# Antibody Fv variants against a Bacteroidota antibiotic biosynthesis monooxygenase

The antibody covered a helical surface of an antibiotic biosynthesis monooxygenase from Bacteroidota, where lysines, aspartates and asparagines surround a small hydrophobic patch. All structures and binding outcomes here were predicted, and none was measured.

Target sequence: MIVRLVKLRFRESEIPSFLNNFEKVKSDIRAFKGCLYLELLKDAEDPSIFFTHSHWESDEALQGYRNSDLFKGIWANTKPKFSGKPEAWSTNSLDKQV

Starting Fv: VH: QVQLQESGPGLVKPSETLSLTCTVSGFSITSHDSHWVRQAPGKGLEWLGVIDKDGETTYNTPFTSRLTISVDTSKNQFSLKLSSVTAADTAVYYCARQDDLAFDHWGQGTLVTVSS VL: EIVLTQSPDFQSVTPKEKVTITCRASQSVSKFLHWYQQKPDQSPKLLIKHADDLESGIPSRFSGSGSGTDFTLTINSLEAEDAATYYCQQSLKLPATFGQGTKLEIK

Numbering is sequential along each chain. At the start, light-chain F32 lay against target V25, G73 and I74, while light-chain K31, H50, D52 and D53 gathered around target K24. Light-chain S30 met target D28, and light-chain L92 and K93 met target D69. Heavy-chain D100 and L101 covered target A76, N77 and K81.

## Round 1: light-chain D52->S + D53->W

With D52->S + D53->W swapped in, the antibody ended up a far weaker predicted binder than the start. Both CDR-L2 aspartates had formed salt bridges with target K24, and D53 had also hydrogen-bonded to target N20. The variant could not be placed reliably, so its contacts were unknown. Neither serine nor tryptophan offers the lysine a negative charge, a likely reason for the loss.

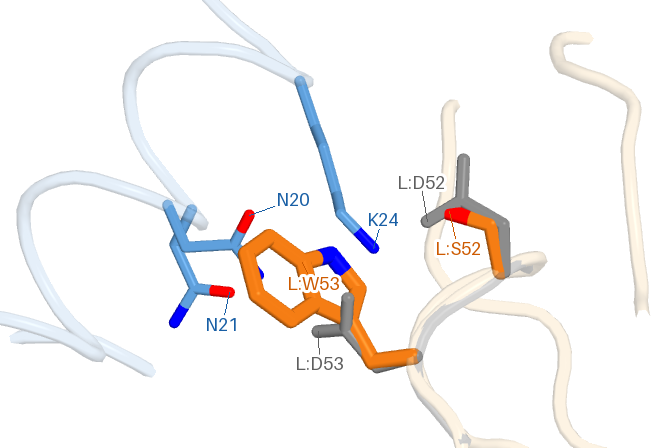
Light-chain D52->S + D53->W overlaid on the earlier pose, with old side chains gray, new ones orange, and target N20, N21 and K24 blue. In every panel, a dashed line is a polar contact in that particular model; the discussion ignores those that don't recur across predictions.

## Round 2: light-chain K31->T + K93->N

Computationally, the antibody carrying K31->T + K93->N bound very unfavorably compared with the start. K31 in CDR-L1 had rested against target K24, and K93 in CDR-L3 had made a salt bridge with target D69. No dependable pose emerged. The shorter, neutral side chains may have lacked both reach and charge.

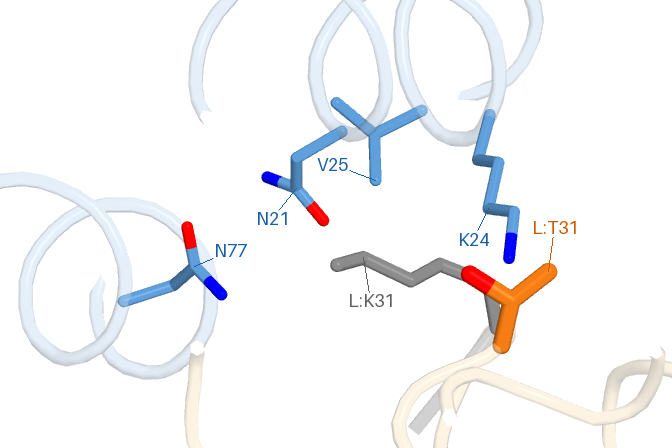
Light-chain K31->T near target N21, K24, V25 and N77.

## Round 3: light-chain K49->Y + H50->K

For K49->Y + H50->K, predicted affinity was far lower than at the start. Framework K49 had only grazed target K24, whereas H50 in CDR-L2 had made a backbone hydrogen bond with it. The new arrangement was uncertain, but a lysine at position 50 might have repelled the target lysine.

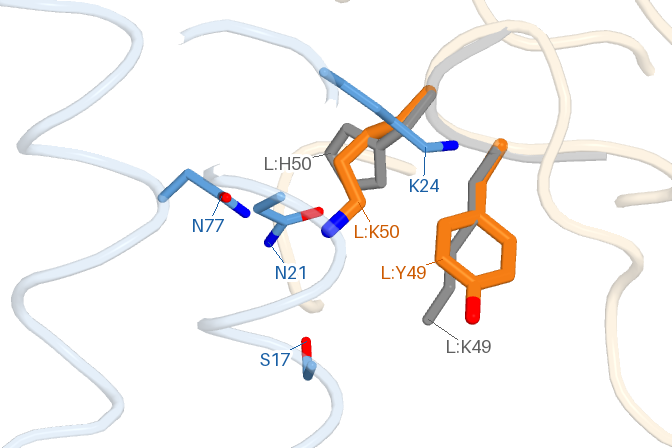
Light-chain K49->Y + H50->K overlaid on the earlier pose, near target N21, K24 and N77.

## Round 4: light-chain S30->A + F32->Y

Swapping in S30->A + F32->Y gave a weaker predicted binder, with no trustworthy pose. In CDR-L1, S30 had hydrogen-bonded to target D28, and F32 had covered target V25, G73 and I74. Alanine lacks serine's hydroxyl, while tyrosine would bring one to a nonpolar patch. Either could have hurt.

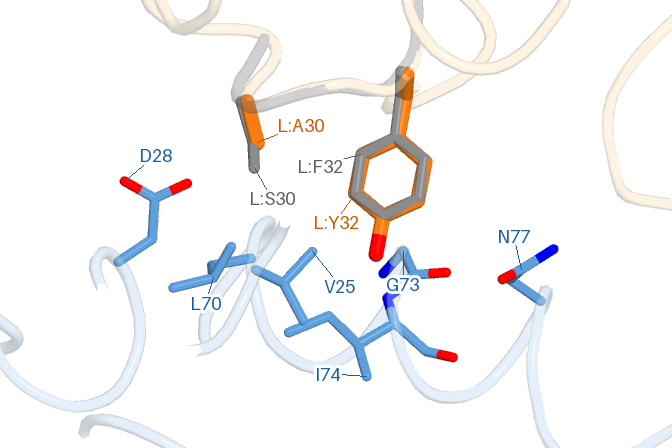
Light-chain S30->A + F32->Y overlaid on the earlier pose, near target V25, D28, G73 and I74.

## Round 5: light-chain K93->M

In the computation, K93->M bound much less favorably than the start. The lysine had both leaned on target D69 and paired with its charge. Methionine is nearly as long but neutral, so although its contacts were unresolved, this single replacement suggested that the charge mattered.

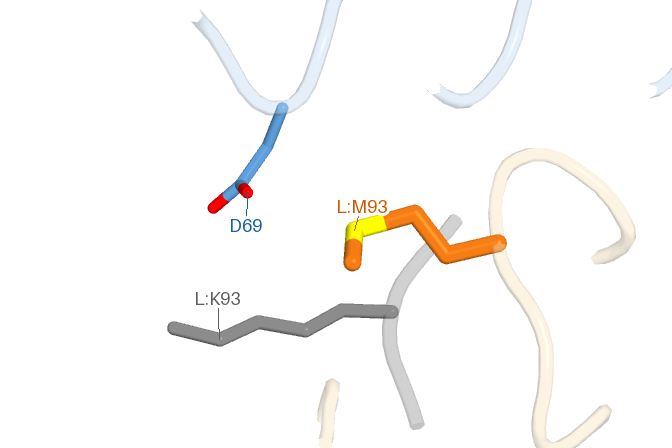
Light-chain K93->M beside target D69.

## Round 6: heavy-chain D100->L + light-chain S30->V

Expected affinity fell far below the start with heavy-chain D100->L + light-chain S30->V. D100 in CDR-H3 had made a salt bridge with target K81 and a hydrogen bond with N77, and the serine had bonded to target D28. The model settled on no clear pose, perhaps because hydrocarbon side chains can supply none of these polar interactions.

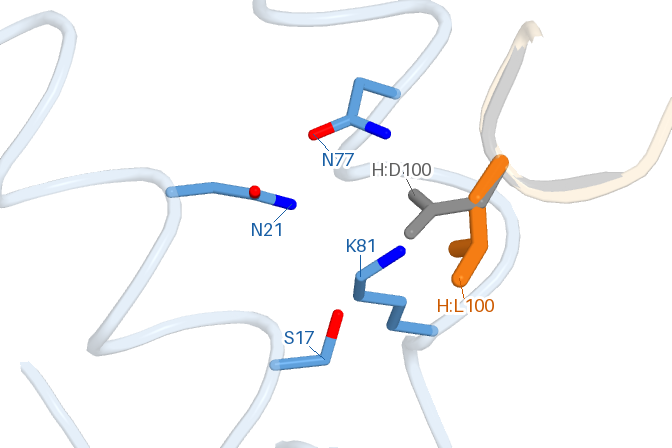
Heavy-chain D100->L overlaid on the earlier pose, near target S17, N21, N77 and K81.

## Round 7: heavy-chain D100->E + light-chain D52->L

Heavy-chain D100->E + light-chain D52->L left the antibody a far weaker predicted binder, without a reliable placement. Leucine removed one acidic partner of target K24. Glutamate kept the charge that had faced target K81 but added length, and its own effect could not be separated from the leucine's.

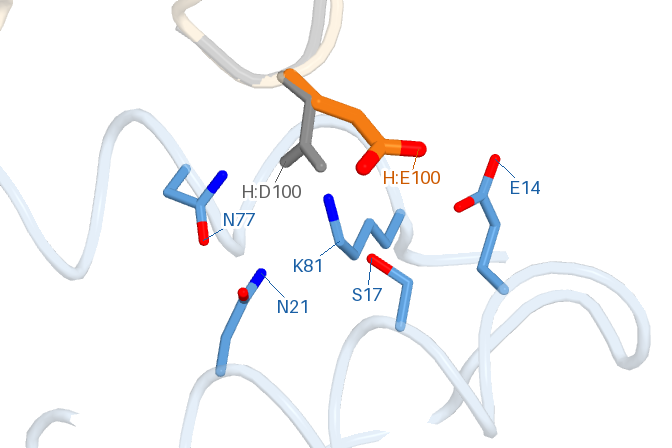
Heavy-chain D100->E overlaid on the earlier pose, near target E14, N21, N77 and K81.

## Round 8: light-chain H50->Q + D52->E

Computationally, the antibody carrying H50->Q + D52->E bound far more favorably than the start and became the best design so far. In place of histidine's backbone hydrogen bond with target K24, Q50 lay against that lysine and hydrogen-bonded to target N21, a natural partner for an amide. E52 preserved the salt bridge with K24.

Elsewhere, heavy-chain K53 gained contact with target P80, heavy-chain D100 lost its hydrogen bond to target N77, and heavy-chain L101 lost touch with target A76. This round alone could not divide the credit between the replacements, and both were carried forward.

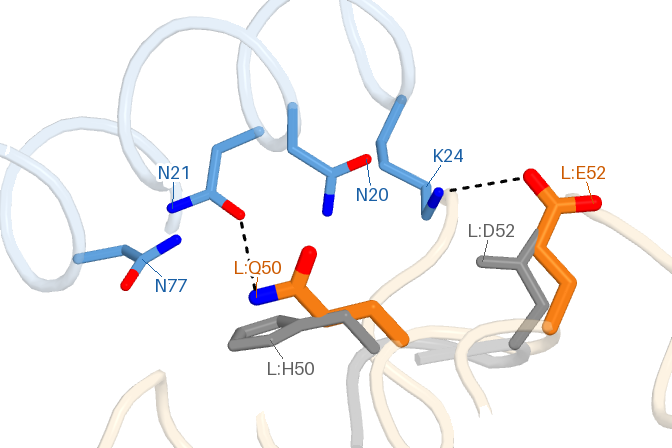
Light-chain H50->Q + D52->E near target N20, N21, K24 and N77.

## Round 9: heavy-chain D100->G + light-chain D53->T

Heavy-chain D100->G + light-chain D53->T had far lower predicted affinity than the best design so far. There, D100 had hydrogen-bonded to target S17 and N21 while pairing with K81, and D53 had engaged target N20 and K24. The new contacts were indeterminate, but taking an acid away from each lysine was plausibly costly.

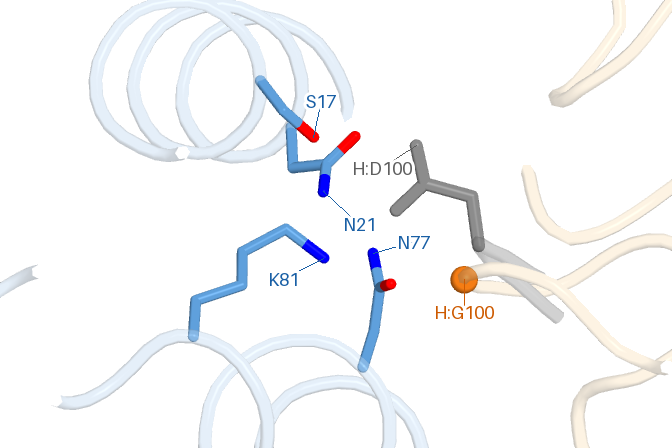
Heavy-chain D100->G overlaid on the earlier pose, near target S17, N21, N77 and K81.

## Round 10: light-chain Q50->H

Swapping histidine back in with Q50->H produced a far weaker predicted binder with no credible pose. Since light-chain E52 stayed, this isolated the value of glutamine in that design, possibly through its hydrogen bond to target N21 and its fit against K24.

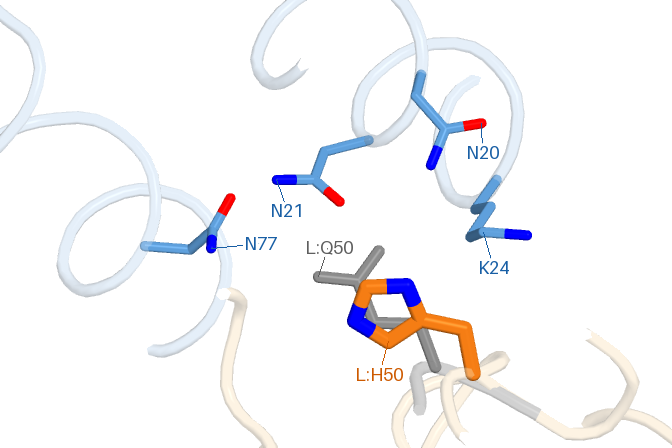
Light-chain Q50->H near target N20, N21, K24 and N77.

## Round 11: light-chain S30->Y + E52->D

As modelled, S30->Y + E52->D bound favorably compared with the best design so far, and both replacements were kept. Y30 traded serine's hydrogen bond with target D28 for packing against D28 and L70, while D52 maintained the salt bridge with target K24. The ring's broader contact was a plausible source of the gain, though neither replacement was tested alone.

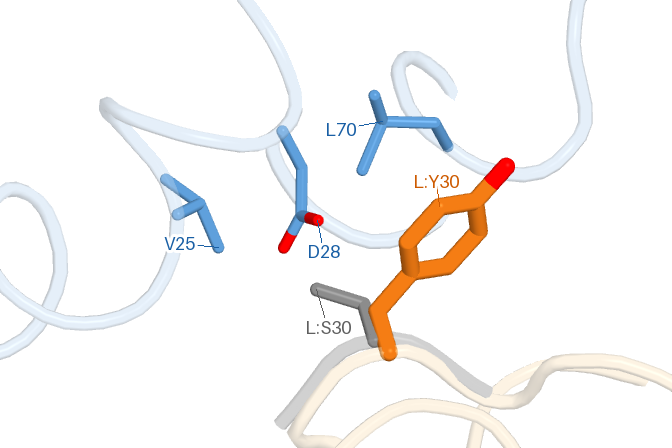
Light-chain S30->Y near target V25, D28 and L70.

## Round 12: heavy-chain D100->F + light-chain F32->V

Predicted affinity for heavy-chain D100->F + light-chain F32->V was far below that of the best design so far, and the binding geometry was unclear. Phenylalanine could not reproduce the aspartate's salt bridge with target K81, and valine was probably too small to cover target V25, G73 and I74 as the ring had.

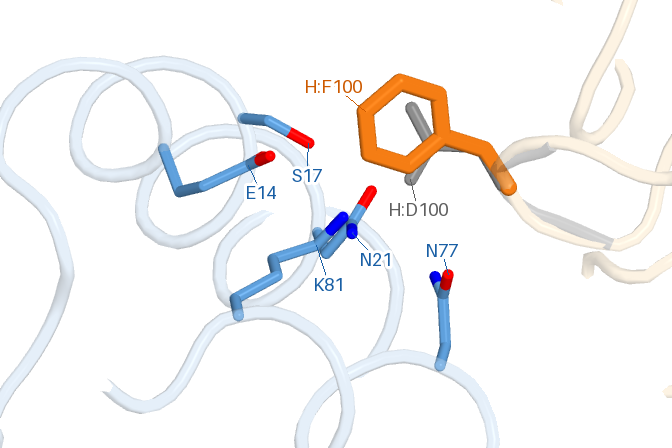
Heavy-chain D100->F overlaid on the earlier pose, near target E14, N21, N77 and K81.

## Round 13: light-chain S91->A

With S91->A, the antibody ended up a stronger predicted binder and became the best design so far. Neither side chain at this CDR-L3 position touched the target consistently, so the contacts did not explain the gain.

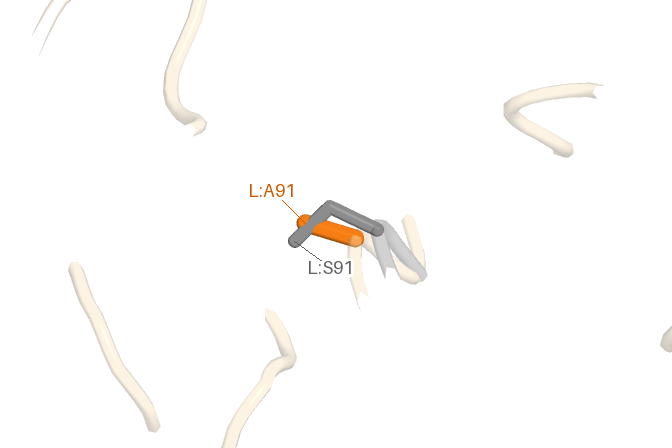
Light-chain S91->A, with no target residue close enough to draw.

## Round 14: light-chain Y30->F + Q50->H

Computationally, Y30->F + Q50->H bound comparably to the best design so far and was not kept. F30 touched target D28 and L70 just as tyrosine had. H50 stayed against target K24 without the hydrogen bond to N21, while heavy-chain D100 gained one to target N77. The contrast with round 10 suggested that the cost of histidine depended on the surrounding sequence.

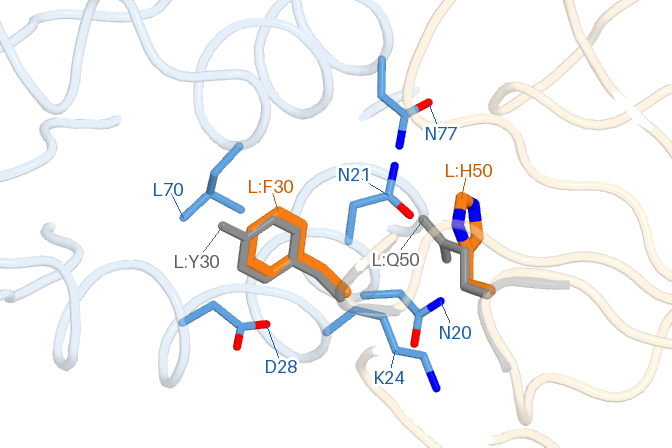
Light-chain Y30->F + Q50->H near target N21, K24, D28 and L70.

## Round 15: light-chain D52->W + L92->R

For D52->W + L92->R, computed affinity was far lower than for the best design so far. D52 had paired with target K24, and L92 had rested on target D69. Arginine might suit that aspartate, but no convincing pose showed such a pairing, and tryptophan put bulk where an acid had been.

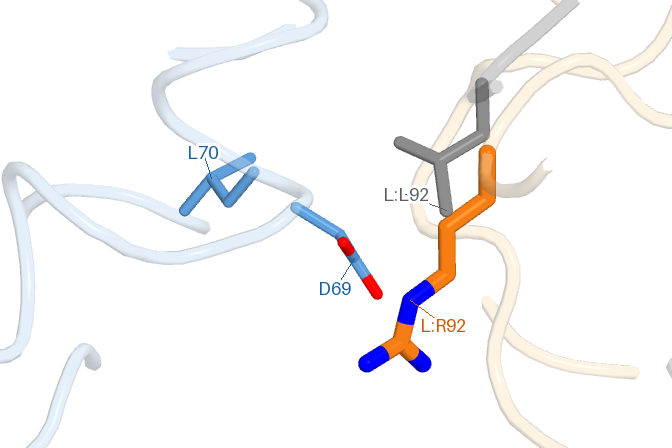
Light-chain L92->R near target D69 and L70.

## Round 16: light-chain Y30->L + D53->N

Introducing Y30->L + D53->N made a far weaker predicted binder whose placement was uncertain. Leucine removed the ring that had lain on target D28 and L70. Asparagine could in principle still hydrogen-bond to target N20, but could not form the salt bridge with K24.

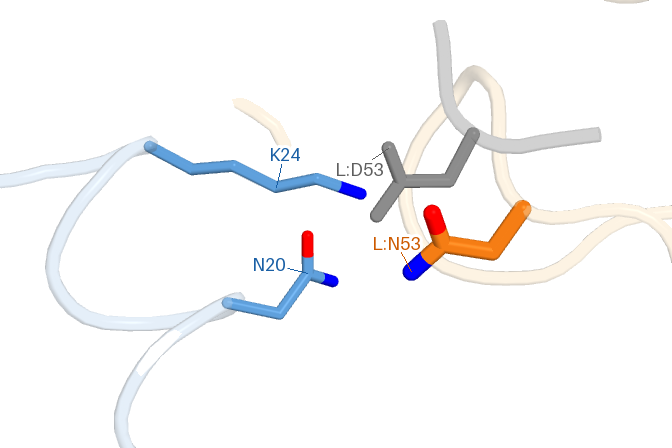
Light-chain D53->N near target N20 and K24.

## Light-chain S30->Y + H50->Q + S91->A

The overall best was the design from round 13, which differed from the start by these three replacements. It was predicted to bind far better than the start, with a confidently modelled interface.

Final Fv: VH: QVQLQESGPGLVKPSETLSLTCTVSGFSITSHDSHWVRQAPGKGLEWLGVIDKDGETTYNTPFTSRLTISVDTSKNQFSLKLSSVTAADTAVYYCARQDDLAFDHWGQGTLVTVSS VL: EIVLTQSPDFQSVTPKEKVTITCRASQSVYKFLHWYQQKPDQSPKLLIKQADDLESGIPSRFSGSGSGTDFTLTINSLEAEDAATYYCQQALKLPATFGQGTKLEIK

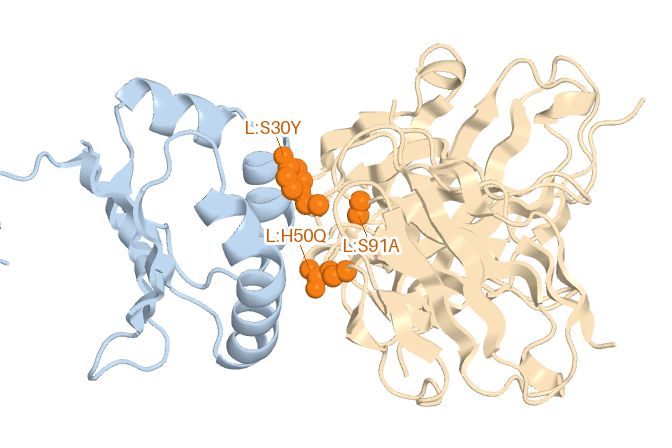
The whole final complex, with the target pale blue, the binder pale orange, and side chains that differ from the start as orange spheres.

## What this target wanted from a binder

The predictions favored complementary charges around an aromatic contact. Acids at light-chain 52 (aspartate or glutamate) and 53 faced target K24, heavy-chain D100 faced target K81, and light-chain K93 faced target D69. Light-chain F32 covered target V25, G73 and I74.

The leading designs also had an aromatic ring at light-chain 30 against target D28 and L70, and alanine at light-chain 91. Glutamine, reaching target N21, was the safer choice at light-chain 50, although histidine was tolerated in one later variant.

The main thing to avoid was neutralizing a salt-bridge partner, since every variant that did so was predicted to bind far worse. Both variants that replaced light-chain F32 also lost ground. Among these positions only light-chain K93 was changed alone, so the case for the others rested on paired replacements.